Client: One phenylalanine in a helical stretch of this target is surrounded by side chains from my starting design, a 64-residue minibinder. The target is a stress-response A/B barrel domain-containing protein from Pseudonocardiaceae.

Target: MPYLVTRVRSALSVEEIARVFYGVLSGTKVEFGKLESGNDPFDQFEVKPDFSVVALSDKNIGSWAVQLYVFDEGADRRTELHSVYHTLLERAISGTKNTYSKSVGEKRAQEVVAALRAADPEVIVV

Starting binder: SKEEIRRENRRVALKMRRAKSRAKYYGDRDLERATTATIIQWRKDNADQLDPETEAEILEIIAQ

Modelled complex:
Amino acid sequence: MPYLVTRVRSALSVEEIARVFYGVLSGTKVEFGKLESGNDPFDQFEVKPDFSVVALSDKNIGSWAVQLYVFDEGADRRTELHSVYHTLLERAISGTKNTYSKSVGEKRAQEVVAALRAADPEVIVV
Amino acid sequence: SKEEIRRENRRVALKMRRAKSRAKYYGDRDLERATTATIIQWRKDNADQLDPETEAEILEIIAQ
Repeated sequence: MPYLVTRVRSALSVEEIARVFYGVLSGTKVEFGKLESGNDPFDQFEVKPDFSVVALSDKNIGSWAVQLYVFDEGADRRTELHSVYHTLLERAISGTKNTYSKSVGEKRAQEVVAALRAADPEVIVV
Repeated sequence: SKEEIRRENRRVALKMRRAKSRAKYYGDRDLERATTATIIQWRKDNADQLDPETEAEILEIIAQ
């Protein structure tokens, strides 16, 4: 399954970026979860952001997840959108390569970028 | 509940993907090996709680 990272820099506050993320991705069968630290061994591999949240699709086909990471660097917020979509099982079940090759999570992440650009016309996509 | 466990397993699997993707992005082979070993051990430790879909995703992450 592909894993894609979209990076932007914005003058918006951490809270404003979070509101854009929630506002764009809220909807039917989308859940928001906390990215917990502490009780799993993968925290040892992480650079801790100032804010993080994951949006999860609860769909039968074309499952996706988009994670938001915001790092407050003073002058701006370095923001990462991590897109995860499709499993090999979904492709095998559906029998179509179009479903496997399509990045619904990437489309959702690009919608967030567009909304960030609308709120901050000086946003830089890195 | 079963639904809560599934959601937690999906969240952990996303952490696995992030960690492995980060290691590959920086080209850090030692970090990538450590990450993969940790994924393998976590799957073994949690095998009785894994739904088939999430287990298949974890196996895909291991193979990347």

Consultant: That is the target's Phe42, which the binder meets with helices 1 and 2. The structures and every effect on binding discussed here are computed predictions rather than measurements.

Client: Each step makes substitutions in the best design so far and is judged against it. What do Arg11Asp and Val12His do?

Consultant: They are predicted to be very harmful, so the starting design stays. In helix 1, Arg11 grazes the target's Gly33 and Lys34, and Val12 rests on its Phe42. The variant has no reliable pose; the charge reversal or a polar ring beside that phenylalanine could be responsible.

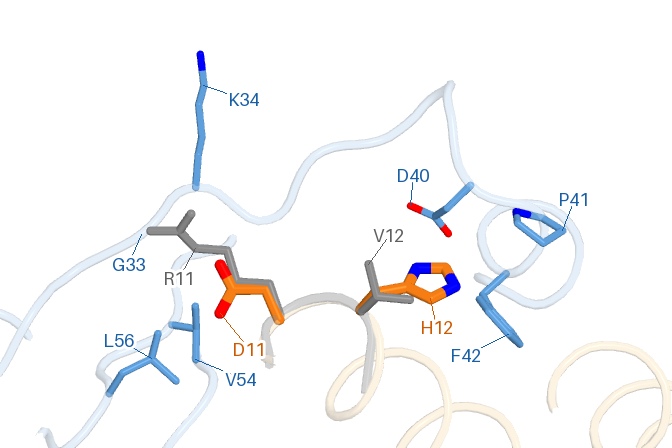
Arg11Asp and Val12His overlaid on the earlier pose, with old side chains gray, new ones orange, and target residues, including Lys34 and Phe42, blue. Only one of the repeated predictions is pictured each time, with dashes for its possible hydrogen bonds; only those that persist from model to model count as bonds in the text.

Client: And Ala19Val with Glu57Gln?

Consultant: This is expected to be a much stronger binder, and both substitutions carry forward. In helix 1, Ala19 touches only the target's Phe45; valine also reaches Phe42 and Glu46 as the pose shifts, plausibly filling a gap. Position 57, in helix 3, skims target Met1 either way, but removing its charge may contribute.

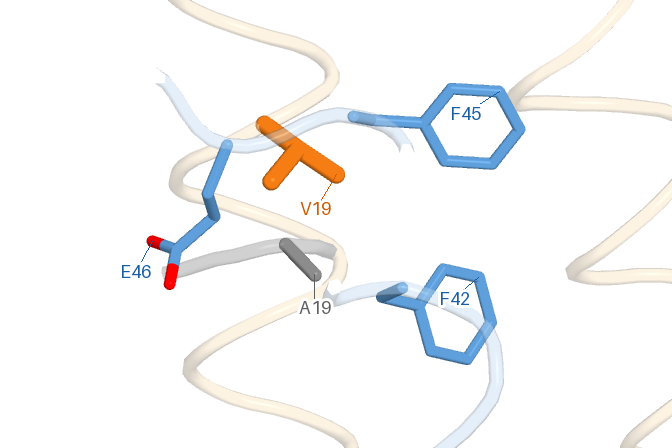
Ala19Val beside target Phe42, Phe45 and Glu46.

Client: What about Leu14Phe and Gln57Glu?

Consultant: The pair is predicted to be harmful and is dropped. In helix 1, phenylalanine keeps leucine's contacts with target Tyr3 and Val84 but trades Leu88 for Gln67. Glu57 hydrogen-bonds to the backbone of target Met1, yet lies near the target's Glu90, which may repel it.

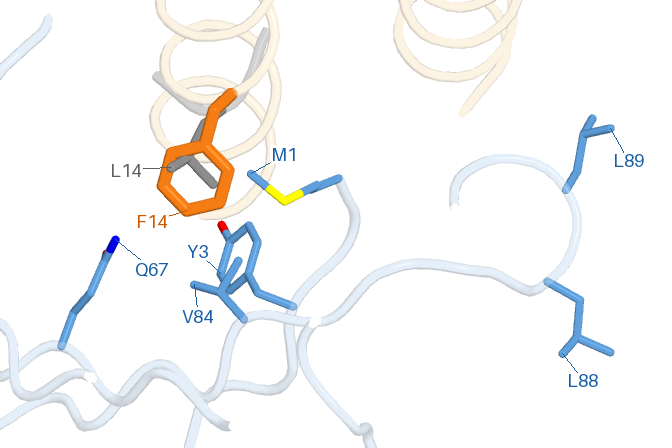
Leu14Phe among target Tyr3, Gln67, Val84 and Leu88.

Client: How do Lys15Tyr and Arg22Leu fare?

Consultant: A far weaker binder is expected. Both original helix 1 residues form salt bridges: Lys15 with target Asp40, Asp43 and Glu46, and Arg22 with target Glu46 and Glu80. The variant cannot be placed reliably, probably because neutral side chains leave that acidic surface unpaired.

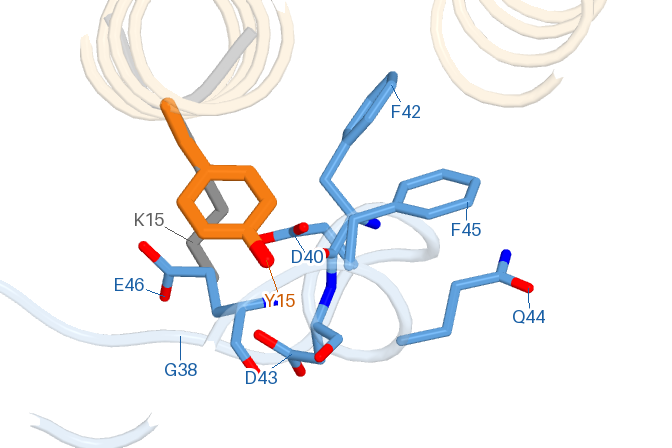
Lys15Tyr overlaid on the earlier pose, near target Asp40, Asp43 and Glu46.

Client: Arg11Ala with Arg18Leu?

Consultant: This step is also predicted to be very harmful. Alanine gives up Arg11's salt bridge to target Asp40 and its packing along the loop from Glu36 to Gly38. Arg18, in helix 1, pairs with target Glu46 and hydrogen-bonds to Tyr69; leucine can do neither, and meets target Gln67 and Val84 in a shifted pose.

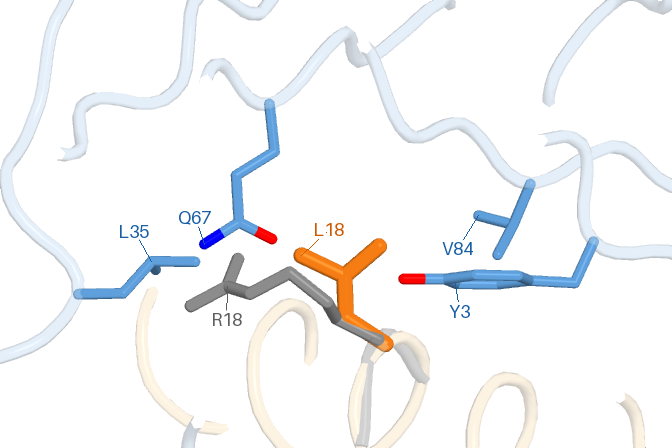
Arg18Leu near target Gln67 and Val84, with the old binder overlaid on the new pose.

Client: What comes of Tyr25Thr and Leu31Phe?

Consultant: They are expected to give a much weaker binder. Tyr25, in helix 1, lies against target Arg7, Arg78 and Val126 and hydrogen-bonds to Arg9, whereas threonine hardly reaches the target. Position 31, in helix 2, still contacts target Phe45, so the lost tyrosine seems the likelier cause.

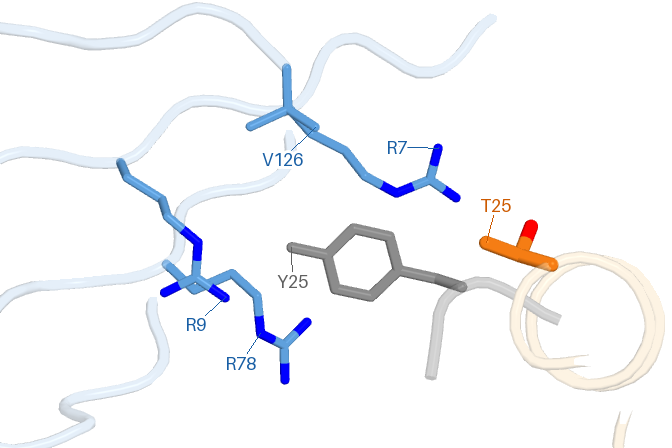
Tyr25Thr with target Arg7, Arg9, Arg78 and Val126.

Client: And Ala13Glu with Thr35Ile?

Consultant: These are predicted to be helpful, and both join the best design so far. In helix 2, Thr35 only brushes the target's Phe42 and Phe45, while isoleucine settles against Phe45. Position 13 has no lasting target contact either way, so better hydrophobic packing is the probable explanation.

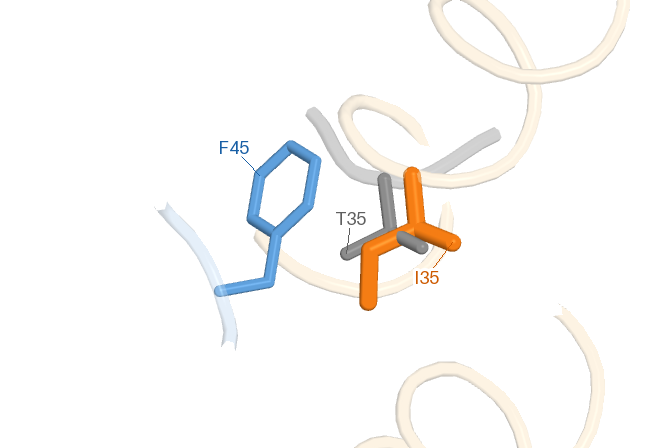
Thr35Ile beside target Phe45.

Client: What about Glu3Gln and Arg22Gly?

Consultant: The prediction is a far weaker binder, with no dependable pose. Glu3, in helix 1, has no steady contact to lose. Glycine, however, removes Arg22's salt bridges and its packing against target Phe71, and may also loosen the helix.

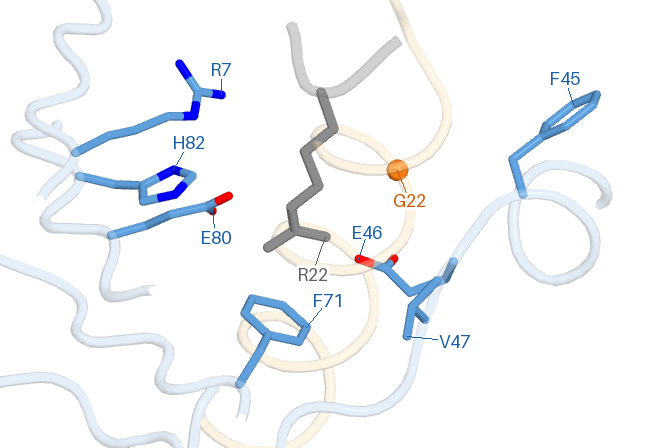
Arg22Gly overlaid on the earlier pose, near target Glu46, Phe71 and Glu80.

Client: Arg11Pro and Arg17Lys?

Consultant: Together they are predicted to be very harmful. Lys17, in helix 1, keeps arginine's contact with target Tyr3 and adds a backbone hydrogen bond. Proline loses Arg11's hold on the target loop and Asp40, and the pose shifts, perhaps partly because proline distorts helices.

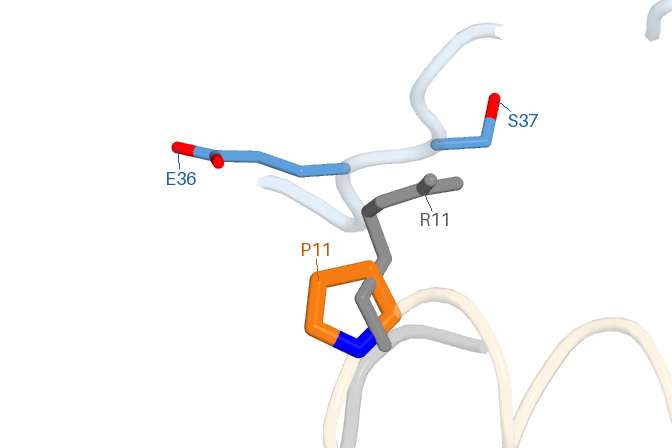
Arg11Pro near target Glu36 and Ser37, with the old binder overlaid on the new pose.

Client: How about Arg17Ile with Ile39Thr?

Consultant: That variant is expected to be a much weaker binder, though the contacts hardly explain why. Ile17 still meets target Tyr3, and Thr39, in helix 2, still meets target Phe42, albeit with less nonpolar surface. Elsewhere, binder Tyr25 leaves target Val126.

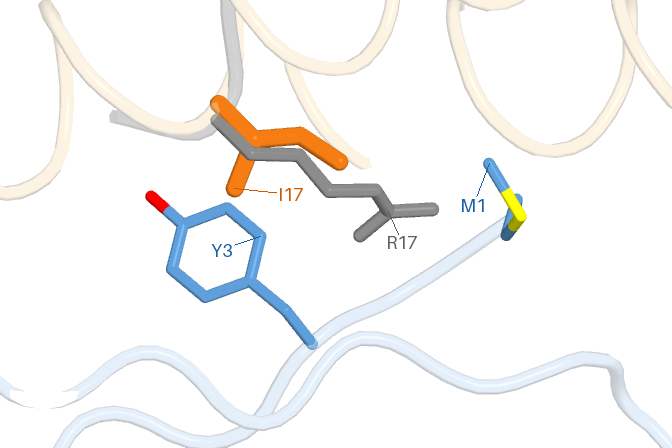
Arg17Ile beside target Met1 and Tyr3.

Client: What do Lys15His and Arg17Leu do?

Consultant: They are predicted to do considerable harm. Histidine, mostly uncharged, replaces Lys15's salt bridges with hydrogen bonds to target Asp40 and Glu46, and Leu17 loses target Tyr3. The pose shifts, costing binder Arg22 its packing. Hydrogen bonds may be a poor substitute for charge here.

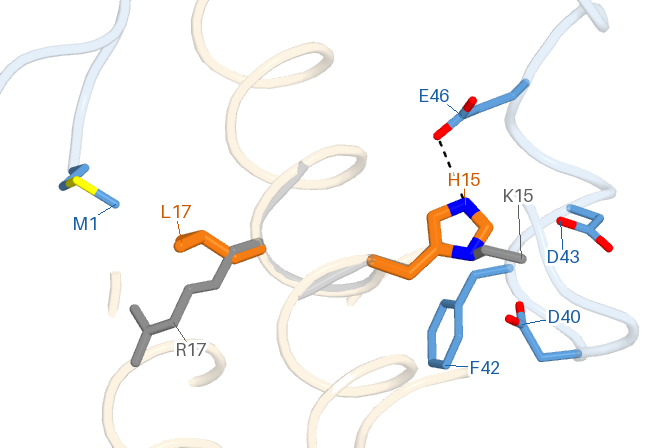
Lys15His and Arg17Leu near target Met1, Asp40 and Glu46, with the old binder overlaid on the new pose.

Client: And Val12Tyr with Tyr26Trp?

Consultant: A much weaker binder is expected, and no trustworthy pose emerges. Val12 sits against target Phe42, while Tyr26, further along helix 1, hydrogen-bonds to target Glu73 and Arg78. Either larger ring might fit badly, and tryptophan lacks tyrosine's hydroxyl.

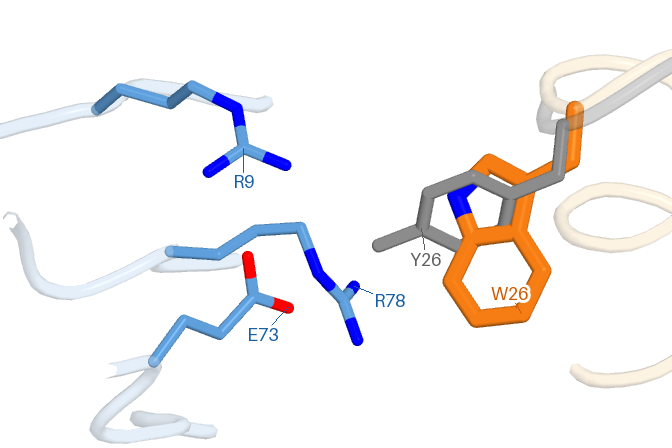
Tyr26Trp overlaid on the earlier pose, near target Arg9, Glu73 and Arg78.

Client: Ile35Tyr and Glu53Arg?

Consultant: This step is predicted to be very harmful, leaving the pose uncertain. Glu53, in helix 3, has no stable target contact in the best design so far. Ile35 already lies against target Phe45, where tyrosine may be too bulky.

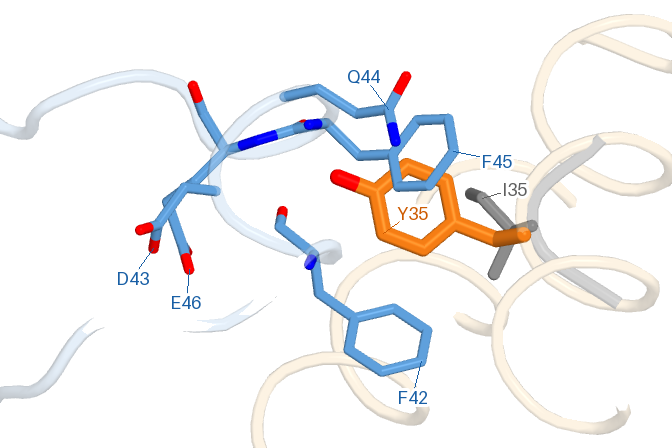
Ile35Tyr overlaid on the earlier pose, near target Phe42 and Phe45.

Client: What about Glu13Ala and Ser21Asp?

Consultant: The result is expected to be a stronger binder and becomes the best design so far. In helix 1, Ser21 hydrogen-bonds to the target's Arg7; aspartate makes that a salt bridge and adds a hydrogen bond to target Tyr3. Binder Lys15 also regains a salt bridge to target Glu46. With position 13 still out of contact, the new charge pairing probably explains the gain.

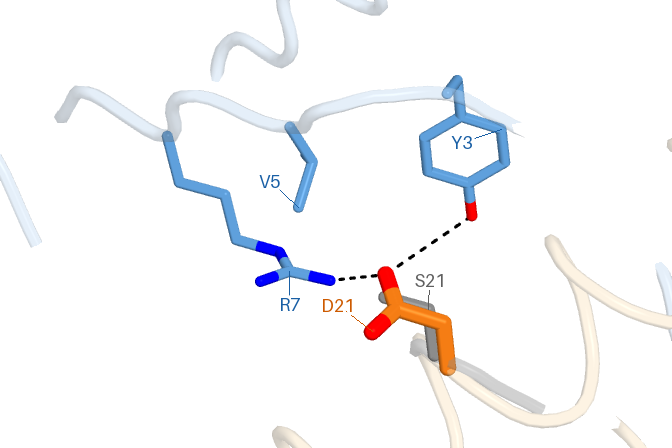
Ser21Asp with target Tyr3, Val5 and Arg7.

Client: How do Tyr26Leu and Leu31Ile fare?

Consultant: They are predicted to be harmful and are not kept. Leu26 loses tyrosine's hydrogen bond and packing with target Arg78, and Ile31 scarcely reaches target Phe45. Reach and shape may matter at both positions.

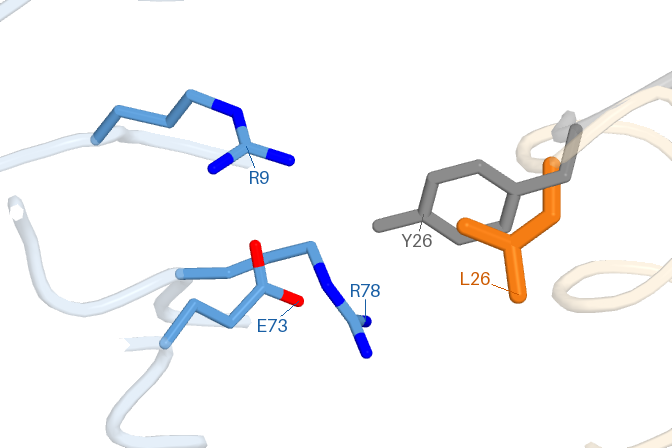
Tyr26Leu near target Arg9, Glu73 and Arg78.

Client: Arg10Gln with Tyr25Phe?

Consultant: This is expected to be a far weaker binder. Local contacts offer little explanation: Gln10, in helix 1, gains packing against target Leu88, and Phe25 retains target Arg7 and Val126. Elsewhere, binder Arg7 and Lys15 lose their respective salt bridges to target Glu36 and Glu46, which may contribute.

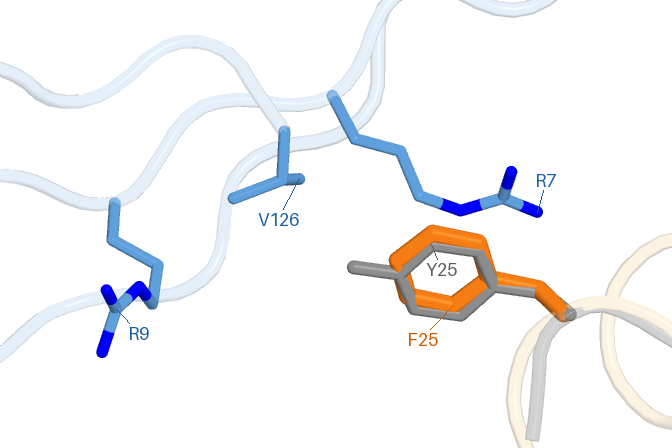
Tyr25Phe beside target Arg7, Arg9 and Val126.

Client: And Val19Lys with Gln57Leu?

Consultant: The pair is predicted to be very harmful. Lysine adds a salt bridge to target Glu46, but puts a long, charged side chain against Phe45, where valine may fit better. Leucine also forfeits Gln57's hydrogen bonds to the target's Glu90 and Met1 backbone.

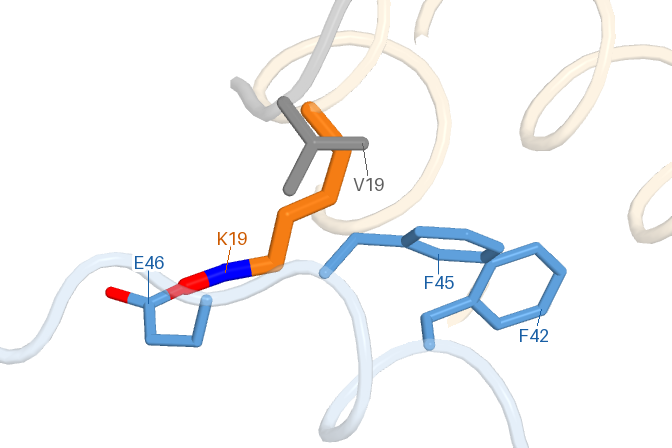
Val19Lys beside target Phe42, Phe45 and Glu46.

Client: What comes of Arg7Tyr and Arg11Gln?

Consultant: A weaker binder is expected. In helix 1, tyrosine swaps binder Arg7's salt bridge with target Glu36 for a hydrogen bond and packing, while Gln11 loses the target loop and Asp40. This acidic stretch appears to prefer positive partners.

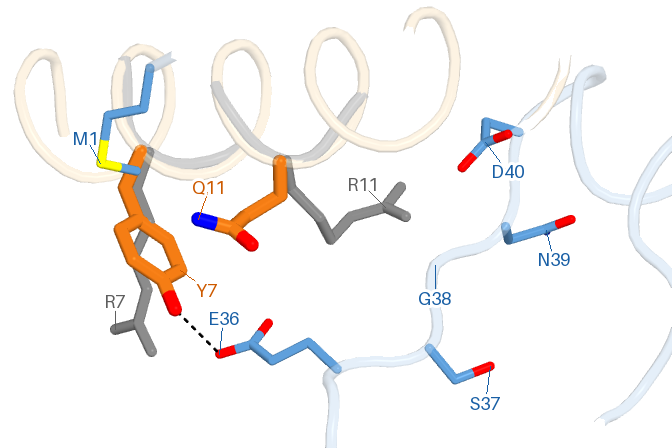
Arg7Tyr and Arg11Gln near target Glu36, Ser37, Gly38 and Asp40.

Client: How about Leu14Met and Asp21Ser?

Consultant: They are predicted to be harmful. Methionine keeps target Val84 but exchanges Tyr3 for Met1. Serine reduces the salt bridge with target Arg7 to a hydrogen bond and loses the bond to Tyr3. That fits a preference for aspartate, though either substitution could contribute.

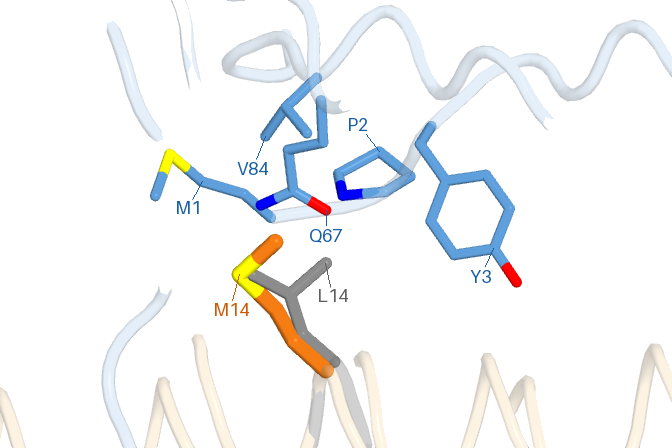
Leu14Met among target Met1, Tyr3 and Val84.

Client: Which design is best overall?

Consultant: The one carrying Ala19Val, Ser21Asp, Thr35Ile and Glu57Gln. It is expected to be a much stronger binder than the start, and its interface is predicted with confidence.

Final binder: SKEEIRRENRRVALKMRRVKDRAKYYGDRDLERAITATIIQWRKDNADQLDPETEAQILEIIAQ

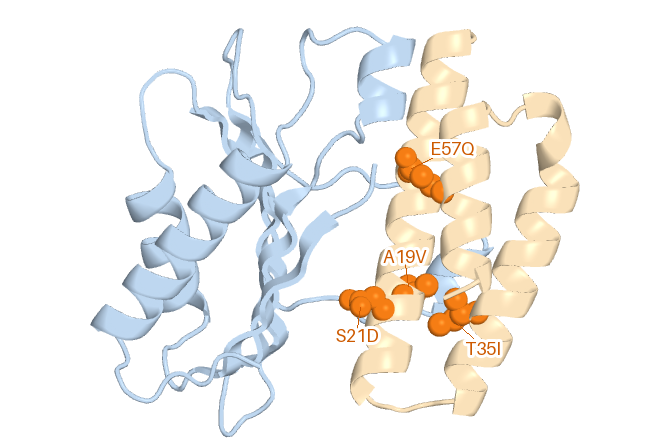
The whole final complex, with the target pale blue, the binder pale orange and side chains differing from the start as orange spheres.

Client: So what does this target want from a binder?

Consultant: Because substitutions come in pairs, individual preferences are inferences. The predictions favor positive side chains along helix 1, with binder Arg7, Arg11, Lys15, Arg18 and Arg22 facing the target's Glu36, Asp40, Asp43, Glu46 and Glu80. Where the target turns basic, at its Arg7 and Arg78, they favor aspartate at binder position 21 and tyrosines at 25 and 26.

Around target Phe42 and Phe45, they favor closely fitting hydrophobic residues: binder Val12, Val19, Leu31, Ile35 and Ile39. Binder Leu14 and Arg17 suit target Tyr3, and a neutral, hydrogen-bonding Gln57 suits target Met1 and Glu90. They argue against stripping positive charge from helix 1, putting proline or glycine into it, or crowding the target's phenylalanines with larger rings or charged replacements.